Reading the interface between a minibinder and SkfE

The binder covers a stretch of SkfE made mostly of loops, together with a neighboring helical face rich in nonpolar side chains. The target is the SkfA peptide export ATP-binding protein SkfE from Bacillaceae, possibly just one domain of it. All structures and binding effects described here come from computer prediction, and none has been measured at the bench.

Target sequence: MEQIVKFNHVTKKYKNITAINDLSFSIDSNDIVGLLGPNGAGKTTIIKLIATLTYPTNGEIYINGKVNKKKNPIISCIMEGNRSLYWKLTVKENIEFLLTLKGTDYKAKREKIEELLQEFNLISKVNELVQNLSRGMQQKLSILIALLEDSQIILLDEPTLGLDVSTLRDLEVLLPKIPSKMNKSLLITSHDMRFVEKVCNKIMVIQKGQLITEKDTDEFKNIIDTKSGTIKVKDFGGLDKELNEHKLSYEYEKETINISFESLSQFMDVLNICKDRGEIIEFNYGQLKFEDLFLEMIK

Starting binder, 81 residues: MSEEEERDVIRRIEDRTKEALRRLGVKFSSVEAELGPYGVFDDGDDRYVNAEVHITTELEDDDDDDDNTEEINVYLQLKLN

Here is the predicted structure of the unmutated complex.
């Protein structure tokens, strides 16, 4: 597995603001890395550093095992809030214009363009003005154009922002196919935890310019798959003492028990204790949500 | 890279953009390019530049008294040779 991007103790300061603080991580070839964090956590700064739009203040950035200087800048970037499509031109005209501007010949790419238009469900729209496309279709077109570049990594800054559910589902199908079909890596910044869980194979959580955690998505899924439940119960007395005797991982707050368990029978045992020692108001047998875990990490 | 070389690359990017817009019949009031901090760089046999191109176009539809310009920013990694 080759590293296509590596940050080595990178710091980025803007006057009196430290946007990135001693950040180290890597992106491997064919990875889809999700970069999560609140607004102002440093996500856009990381994209700009990788895209060579700014310098690190300290530390080193390596692209394809080389210092990110005058060598091998094989990166495509779609920035949040940056309008790159002409609304008064057709889909085809936008593709032709942007490829020409980027030094790529439309005719040399014609088969690839038709293949991607079909895959992205845009082939029937090729002669439509971009202004007549939905926001979701416009976003798919922007990604399609980035895929036509000879880049090895594509940086997507908040690609799901403002999109409807049908487009989100389309991207959830399209993006995971890119590494194996096109031999490209992706870095995606997002606030949409469900989207990141479904699309990315590695997740990084950033806060205040620092890496909070970095895990394979499967590691997060294993944490989420820990069985859990909640029981809202009015305690008549002695509930805490009885629960502690069962050696369970639980949290009791505001008349609500949050419990992790290994089996349904353990959960049922807790329900029976609650029934004997209090009044059960409601209960829920379920699993942790990825969003809840993320929120706990960034507290 | 010298200041003169940077100005020449910027001019080439802006002229290329203007020509592409003219070929499509798109009217524009400005095309401004800004090079990334690494300037012009090599990838073996080829030379590249990262640039951000800001384009202000004029909309010819005058049925609406509102905004008749459109602003577009394009990030480019451009091969120079």
């Amino acid at each position: 597995m080759e590293q296509i991007v590596k940050f080595n103790h990178v710091t980025k300061k803007y006057k009196n603001i430290t946007a990135i603080n001693d950040l180290s991580f890597s992106i491997d070839s064919n990875d889809i890395v999700g970069l999560l964090g609140p607004n102002g956590a440093g996500k856009t700064t990381i994209i700009k550093l990788i895209a060579t739009l700014t310098y690190p203040t300290n530390g080193e950035i390596y692209i394809n095992g080389k210092v990110n200087k005058k060598k091998n800048p094989i990166i495509s970037c779609i920035m949040e809030g940056n309008r790159s499509l002409y609304w008064k031109l057709t889909v085809k005209e936008n593709i032709e214009f942007l490829l020409t501007l980027k030094g790529t010949d439309y005719k040399a790419k014609r088969e690839k363009i038709e293949e991607l238009l079909q895959e992205f469900n845009l082939i029937s729209k090729v002669n439509e003005l971009v202004q007549n496309l939905s926001r979701g279709m416009q976003q798919k077109l922007s990604i399609l154009i980035a895929l036509l570049e000879d880049s090895q990594i594509i940086l997507l800054d908040e690609p799901t922002l403002g999109l409807d559910v049908s487009t989100l589902r389309d991207l959830e199908v399209l993006l995971p196919k890119i590494p194996s079909k096109m031999n490209k890596s992706l870095l995606i910044t997002s606030h949409d935890m469900r989207f990141v869980e479904k699309v990315c194979n590695k997740i990084m959580v950033i806060q205040k310019g620092q890496l909070i955690t970095e895990k394979d998505t499967d590691e997060f899924k294993n944490i989420i798959d820990t069985k859990s439940g909640t029981i809202k119960v009015k305690d008549f007395g002695g509930l805490d003492k009885e629960l502690n005797e069962h050696k369970l991982s639980y949290e009791y707050e505001k008349e609500t028990i949050n419990i992790s368990f290994e089996s349904l029978s353990q959960f049922m045992d807790v329900l029976n204790i609650c029934k004997d020692r209090g009044e059960i108001i409601e209960f829920n047998y379920g699993q942790l949500k990825f969003e809840d875990l993320f929120l706990e990490m960034i507290k | 890279m010298s200041e003169e070389e940077e100005r020449d690359v910027i001019r080439r990017i802006e002229d290329r953009t203007k020509e592409a817009l003219r070929r499509l019949g798109v009217k524009f009031s400005s095309v401004e390019a800004e090079l990334g901090p690494y300037g012009v760089f090599d990838d073996g046999d080829d030379r590249y530049v990262n640039a951000e191109v800001h384009i202000t176009t004029e909309l010819e539809d005058d049925d609406d008294d509102d905004d008749n310009t459109e602003e577009i920013n394009v990030y480019l990694q451009l091969k120079l040779n």

Mutations are always in the binder. Each mutant is built from, and compared with, the incumbent, meaning the best design so far.

1. What does N73→E do in the binder's third strand? It is predicted to strengthen binding. The asparagine hydrogen-bonds to target N82 and pairs backbone to backbone with target R83. Glutamate gives up the N82 bond, keeps the pairing and adds a salt bridge to R83. Matching that positive charge probably explains the gain, although some packing elsewhere also shifts. This mutant becomes the incumbent.

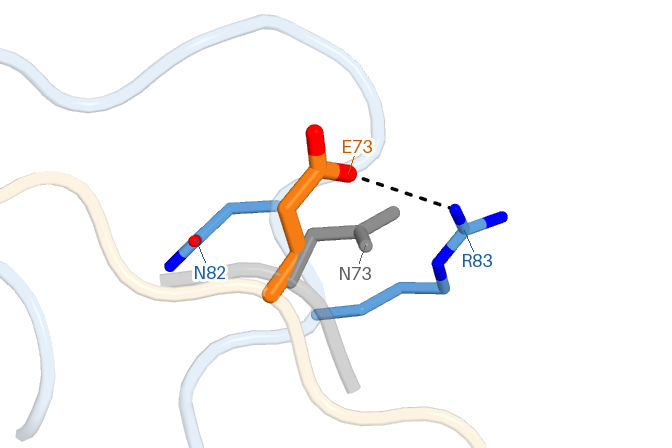
N73→E beside target N82 and R83, with the old side chain in gray, the new one in orange and target residues in blue. Dashes in these pictures mark polar contacts in a single prediction; the description keeps to bonds found in a majority of the models.

2. How does F41→L + E73→N + Q77→P fare? The combination is predicted to weaken binding. Loop position 41 touches target N72 with either side chain. In the third strand, N73 loses the salt bridge to target R83, while proline at 77 rests against target I74 and I75 without glutamine's hydrogen bonds to the backbone of P73 and I75. Either loss could matter, and the three effects cannot be separated. The incumbent stays.

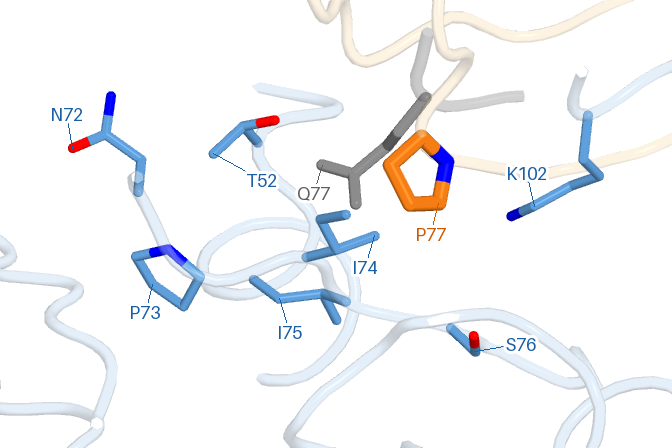
Q77→P among target T52, N72, P73, I74, I75 and K102.

3. What follows from Y38→E, in a binder loop? It is predicted to diminish binding sharply. The tyrosine lies against target T52, Y55 and N68, whereas the mutant cannot be placed on the target with any confidence. A charged side chain is presumably a poor substitute for the ring's broad surface. The mutation is dropped.

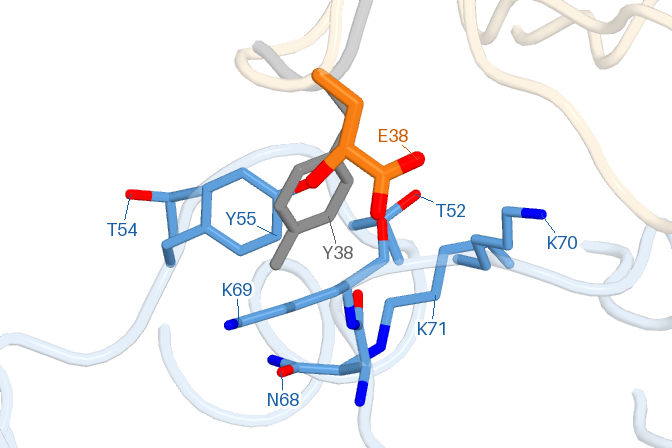
Y38→E near target T52, T54, Y55 and N68.

4. What is the effect of A20→K in the binder's first helix? Binding is predicted to weaken greatly. The small alanine sits against target F97, and with lysine no reliable bound arrangement emerges. A long, charged side chain probably fits badly on this nonpolar face. A20 remains.

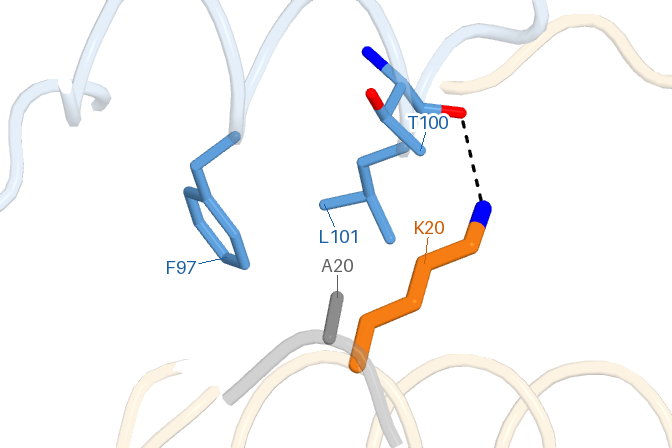
A20→K facing target F97, T100 and L101.

5. What happens with I72→V in the third strand? The mutation is predicted to diminish binding substantially. Isoleucine contacts target S84 and Y86, and valine touches both, along with R83. However, the neighboring binder residue E73 loses both its backbone pairing and its salt bridge with R83. The smaller side chain may seat the strand differently, so that removing one carbon disturbs the bonds next door. Valine is not kept.

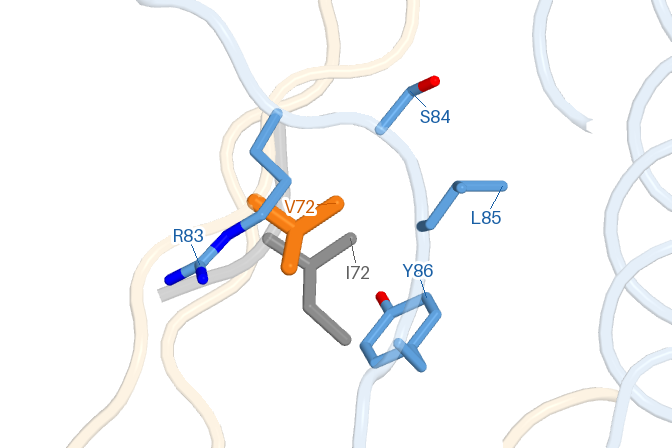
I72→V alongside target R83, S84, L85 and Y86.

6. How does N50→L play out in the second strand? It is predicted to weaken binding by a wide margin. Leucine still touches target T52 but cannot make asparagine's hydrogen bond to it. Farther off, binder L24 loses contact with target L89 and E93. The likely lesson is that T52 needs a polar partner here, and the incumbent stands.

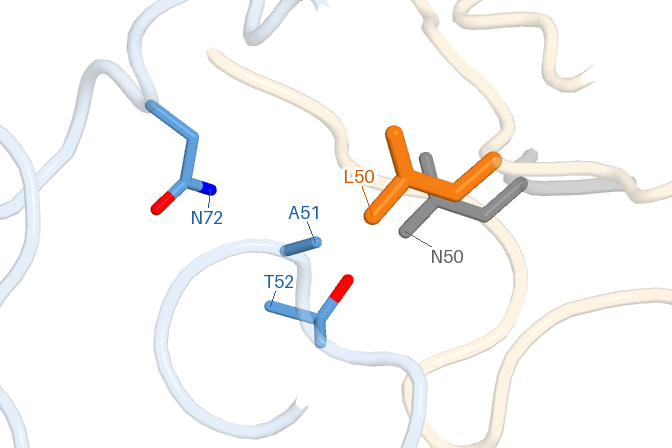
N50→L next to target A51, T52 and N72.

7. What comes of E70→Q in the third strand? A boost in binding is predicted. Both side chains lie against target Y86 and W87, but glutamine adds hydrogen bonds to the backbone of L85 and W87. Its amide can donate to backbone carbonyls, which a charged glutamate cannot, and this plausibly accounts for the gain. The incumbent now carries Q70 and E73.

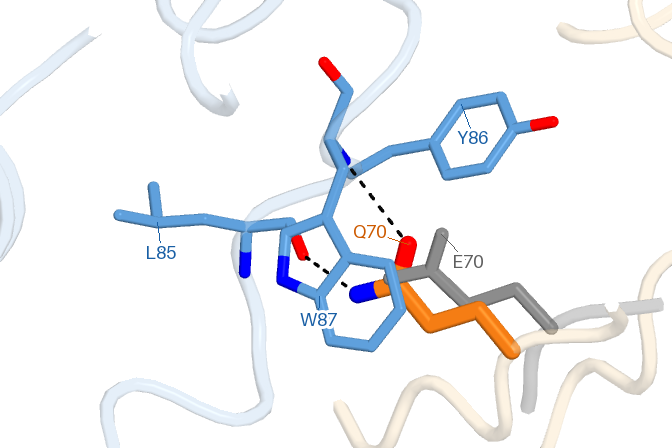
E70→Q with target L85, Y86 and W87.

8. What about A20→L + Q70→N + Q77→M? Together they are predicted to diminish binding. Leucine at 20 extends the helix's contact from target F97 to T100 and L101, and methionine at 77 touches target P73 as well as I74. Asparagine at 70, one carbon shorter than glutamine, loses the backbone hydrogen bonds and holds no lasting contact. That loss may outweigh the added packing, though no mutation is tested alone. None is carried forward.

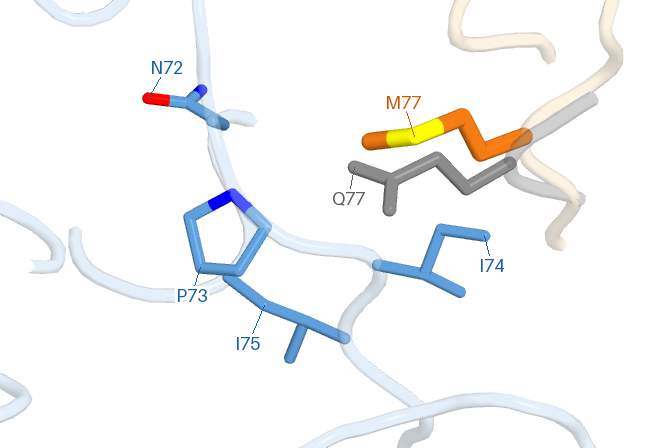
Q77→M beside target N72, P73, I74 and I75.

9. How does I72→L + V74→I + Q77→W, all in the third strand, turn out? This mutant is predicted to strengthen binding. Leucine at 72 keeps target Y86 but releases S84. Isoleucine at 74 contacts target S84, F97 and L98, where valine met L98 and L101. At 77, glutamine touches only target I74, whereas tryptophan spreads across T52, N72 and I74 and hydrogen-bonds to the backbone of P73. Binder N50 also gains bonds to the backbone of target A51 and T52. Fuller coverage of the surface is a reasonable explanation, but the credit belongs to the set. All three join the incumbent.

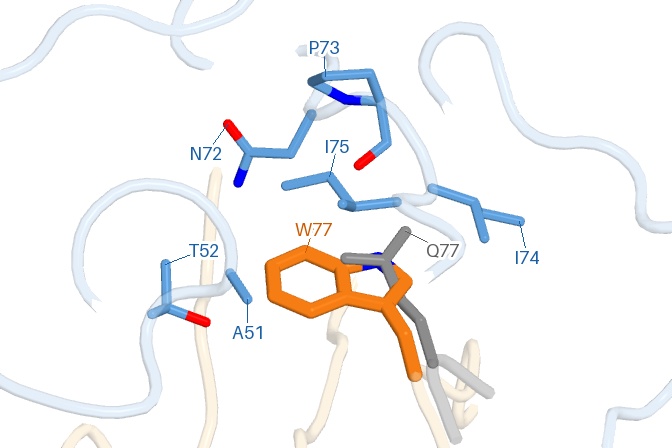
Q77→W amid target A51, T52, N72, P73, I74 and I75.

10. What does F41→E do in its loop? Predicted binding is essentially unchanged. Phenylalanine rests on target T52, while glutamate only grazes target N68 and N72. The ring's contact seems dispensable, perhaps because binder Y38, N50 and W77 also meet T52 in the incumbent. With no clear gain, F41 stays.

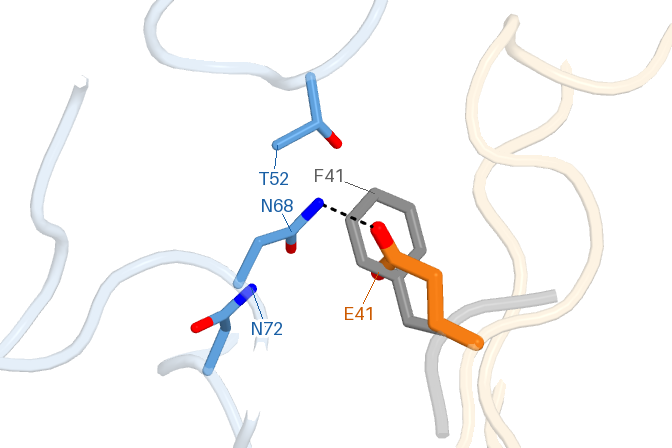
F41→E near target T52, N68 and N72.

11. What is the result of L78→Q in the third strand? Binding is predicted to hold about level. Leucine only brushes target L101, K102 and G103, and glutamine makes no persistent contact, so little is at stake. Nearby, binder W77 trades its contact with target T52 for a hydrogen bond to the backbone of I75. The incumbent is retained.

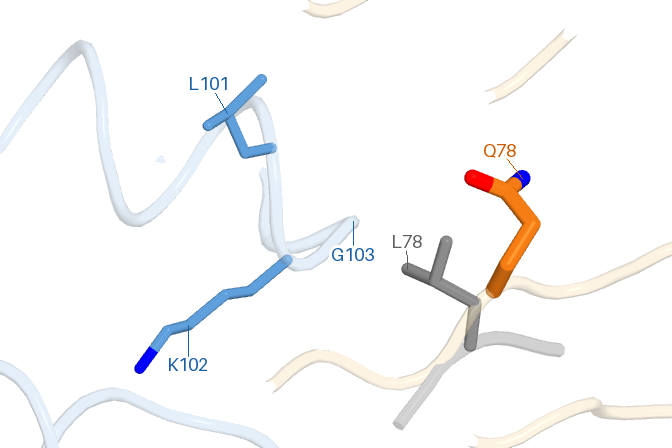
L78→Q by target L101, K102 and G103.

12. How does F41→E + N50→H + E52→L compare? It is predicted to leave binding much the same. Glutamate at 41 leaves target T52 and skims the stretch from N68 to K71. Binder position 52, in the second strand, has no stable contact either way. Histidine at 50 loses asparagine's bonds to the target backbone but still hydrogen-bonds to T52 and rests against it. Set beside the leucine mutant, this supports the idea that position 50 needs hydrogen bonding. The set is not adopted.

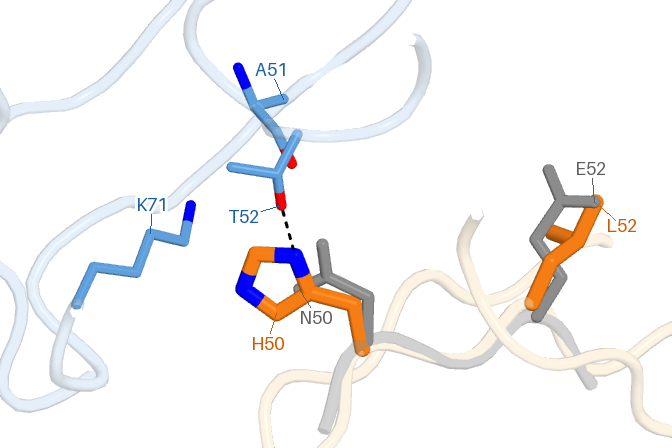
N50→H + E52→L with target A51, T52 and K71.

13. What happens with L72→K in the third strand? It is predicted to weaken binding severely. Leucine leans on the ring of target Y86, and the lysine mutant yields no trustworthy complex. The charge may be hard to accommodate against that ring and close to the positive target R83. L72 is kept.

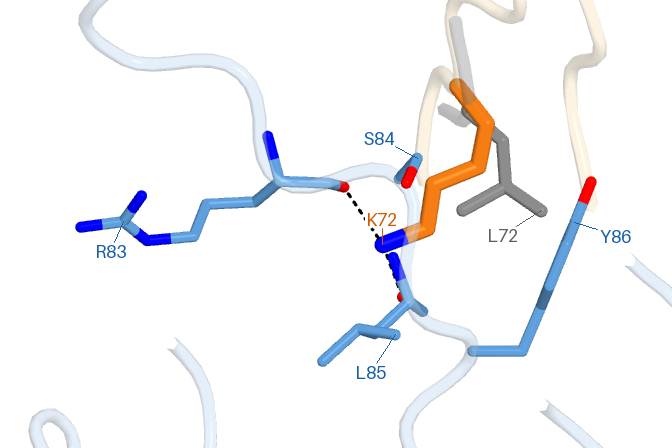
L72→K beside target R83, S84, L85 and Y86.

14. What does N68→D do in a binder loop? No appreciable change in binding is predicted. Neither side chain keeps up a contact with the target, so the added charge has no evident partner. Binder N50 loses its bond to the backbone of target T52, at no apparent cost. The incumbent stays.

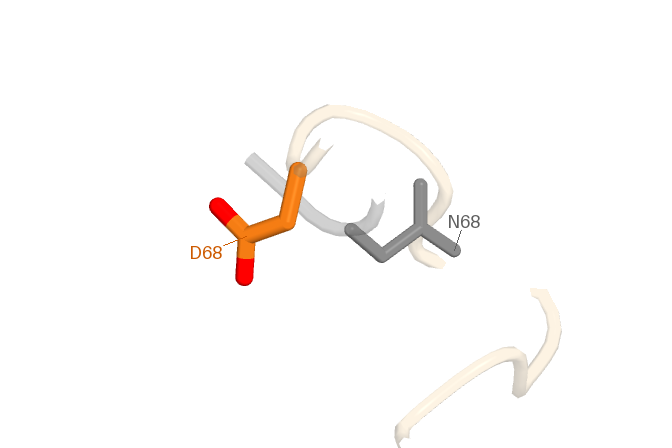
N68→D, with no target residue close enough to be drawn.

15. How does L59→I, also in a loop, fare? Predicted binding stays roughly where it was. Leucine contacts target Y86, W87 and K88, while isoleucine makes no consistent contact. Binder E58 also loses its backbone hydrogen bond to target Y86, and binder W77 leaves T52. The contacts do not explain why these losses cost so little. L59 remains.

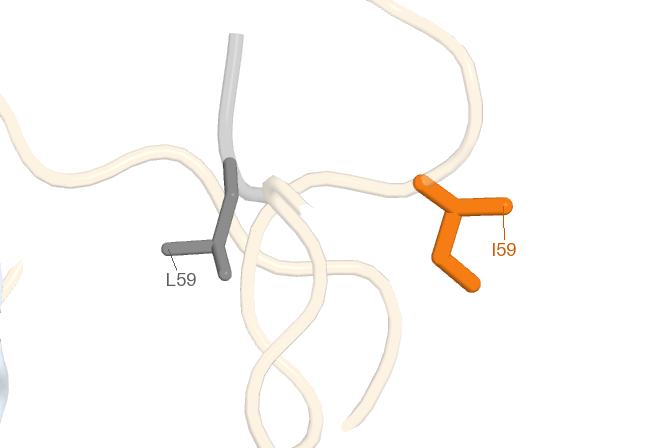
L59→I, with the old binder laid onto the new pose and no target residue near enough to draw.

16. What follows from L72→R in the third strand? It is predicted to diminish binding greatly. In place of leucine's contact with target Y86, the model finds no dependable way to dock the binder. Taken with lysine and valine, this suggests that the site needs a side chain that is both nonpolar and large enough. The mutation is discarded.

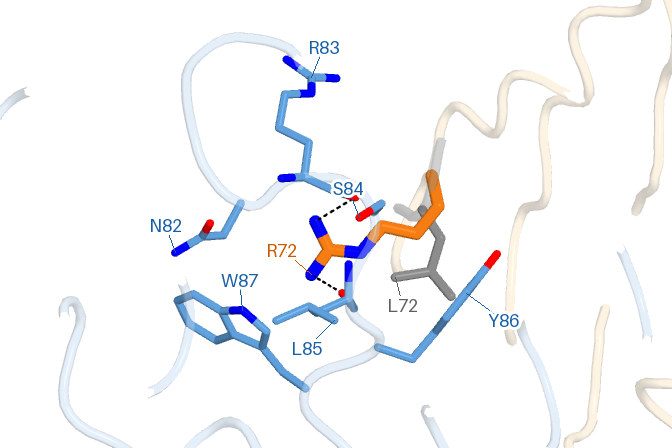
L72→R near target N82, R83, S84, Y86 and W87.

The best design overall is the ninth mutant, which differs from the start by E70→Q + I72→L + N73→E + V74→I + Q77→W, all in the third strand. It is predicted to bind far more strongly than the starting design, and its modelled interface is a confident one.

Final binder sequence: MSEEEERDVIRRIEDRTKEALRRLGVKFSSVEAELGPYGVFDDGDDRYVNAEVHITTELEDDDDDDDNTQELEIYLWLKLN

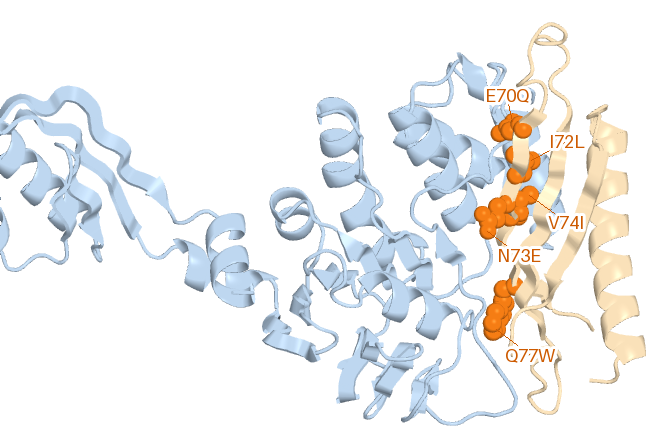
The whole final complex, with the target in pale blue, the binder in pale orange and the side chains that differ from the start as orange spheres.

What, then, does this target want from a binder? The predictions favor a strand that follows the target loop from R83 to W87. It carries glutamine at 70 to reach the target backbone, leucine or isoleucine at 72 against Y86, and glutamate at 73 to pair with R83. Isoleucine at 74 and tryptophan at 77 are favored as part of a set with L72. Elsewhere, the predictions favor keeping alanine at binder position 20 against target F97, tyrosine at 38 against target T52 and Y55, and a hydrogen-bonding side chain at 50 for T52.

They argue against lysine at 20, glutamate at 38, leucine at 50, and either valine or a positive charge at 72. Binder positions 41, 52, 59, 68 and 78 accept the substitutions tried with little change in predicted binding.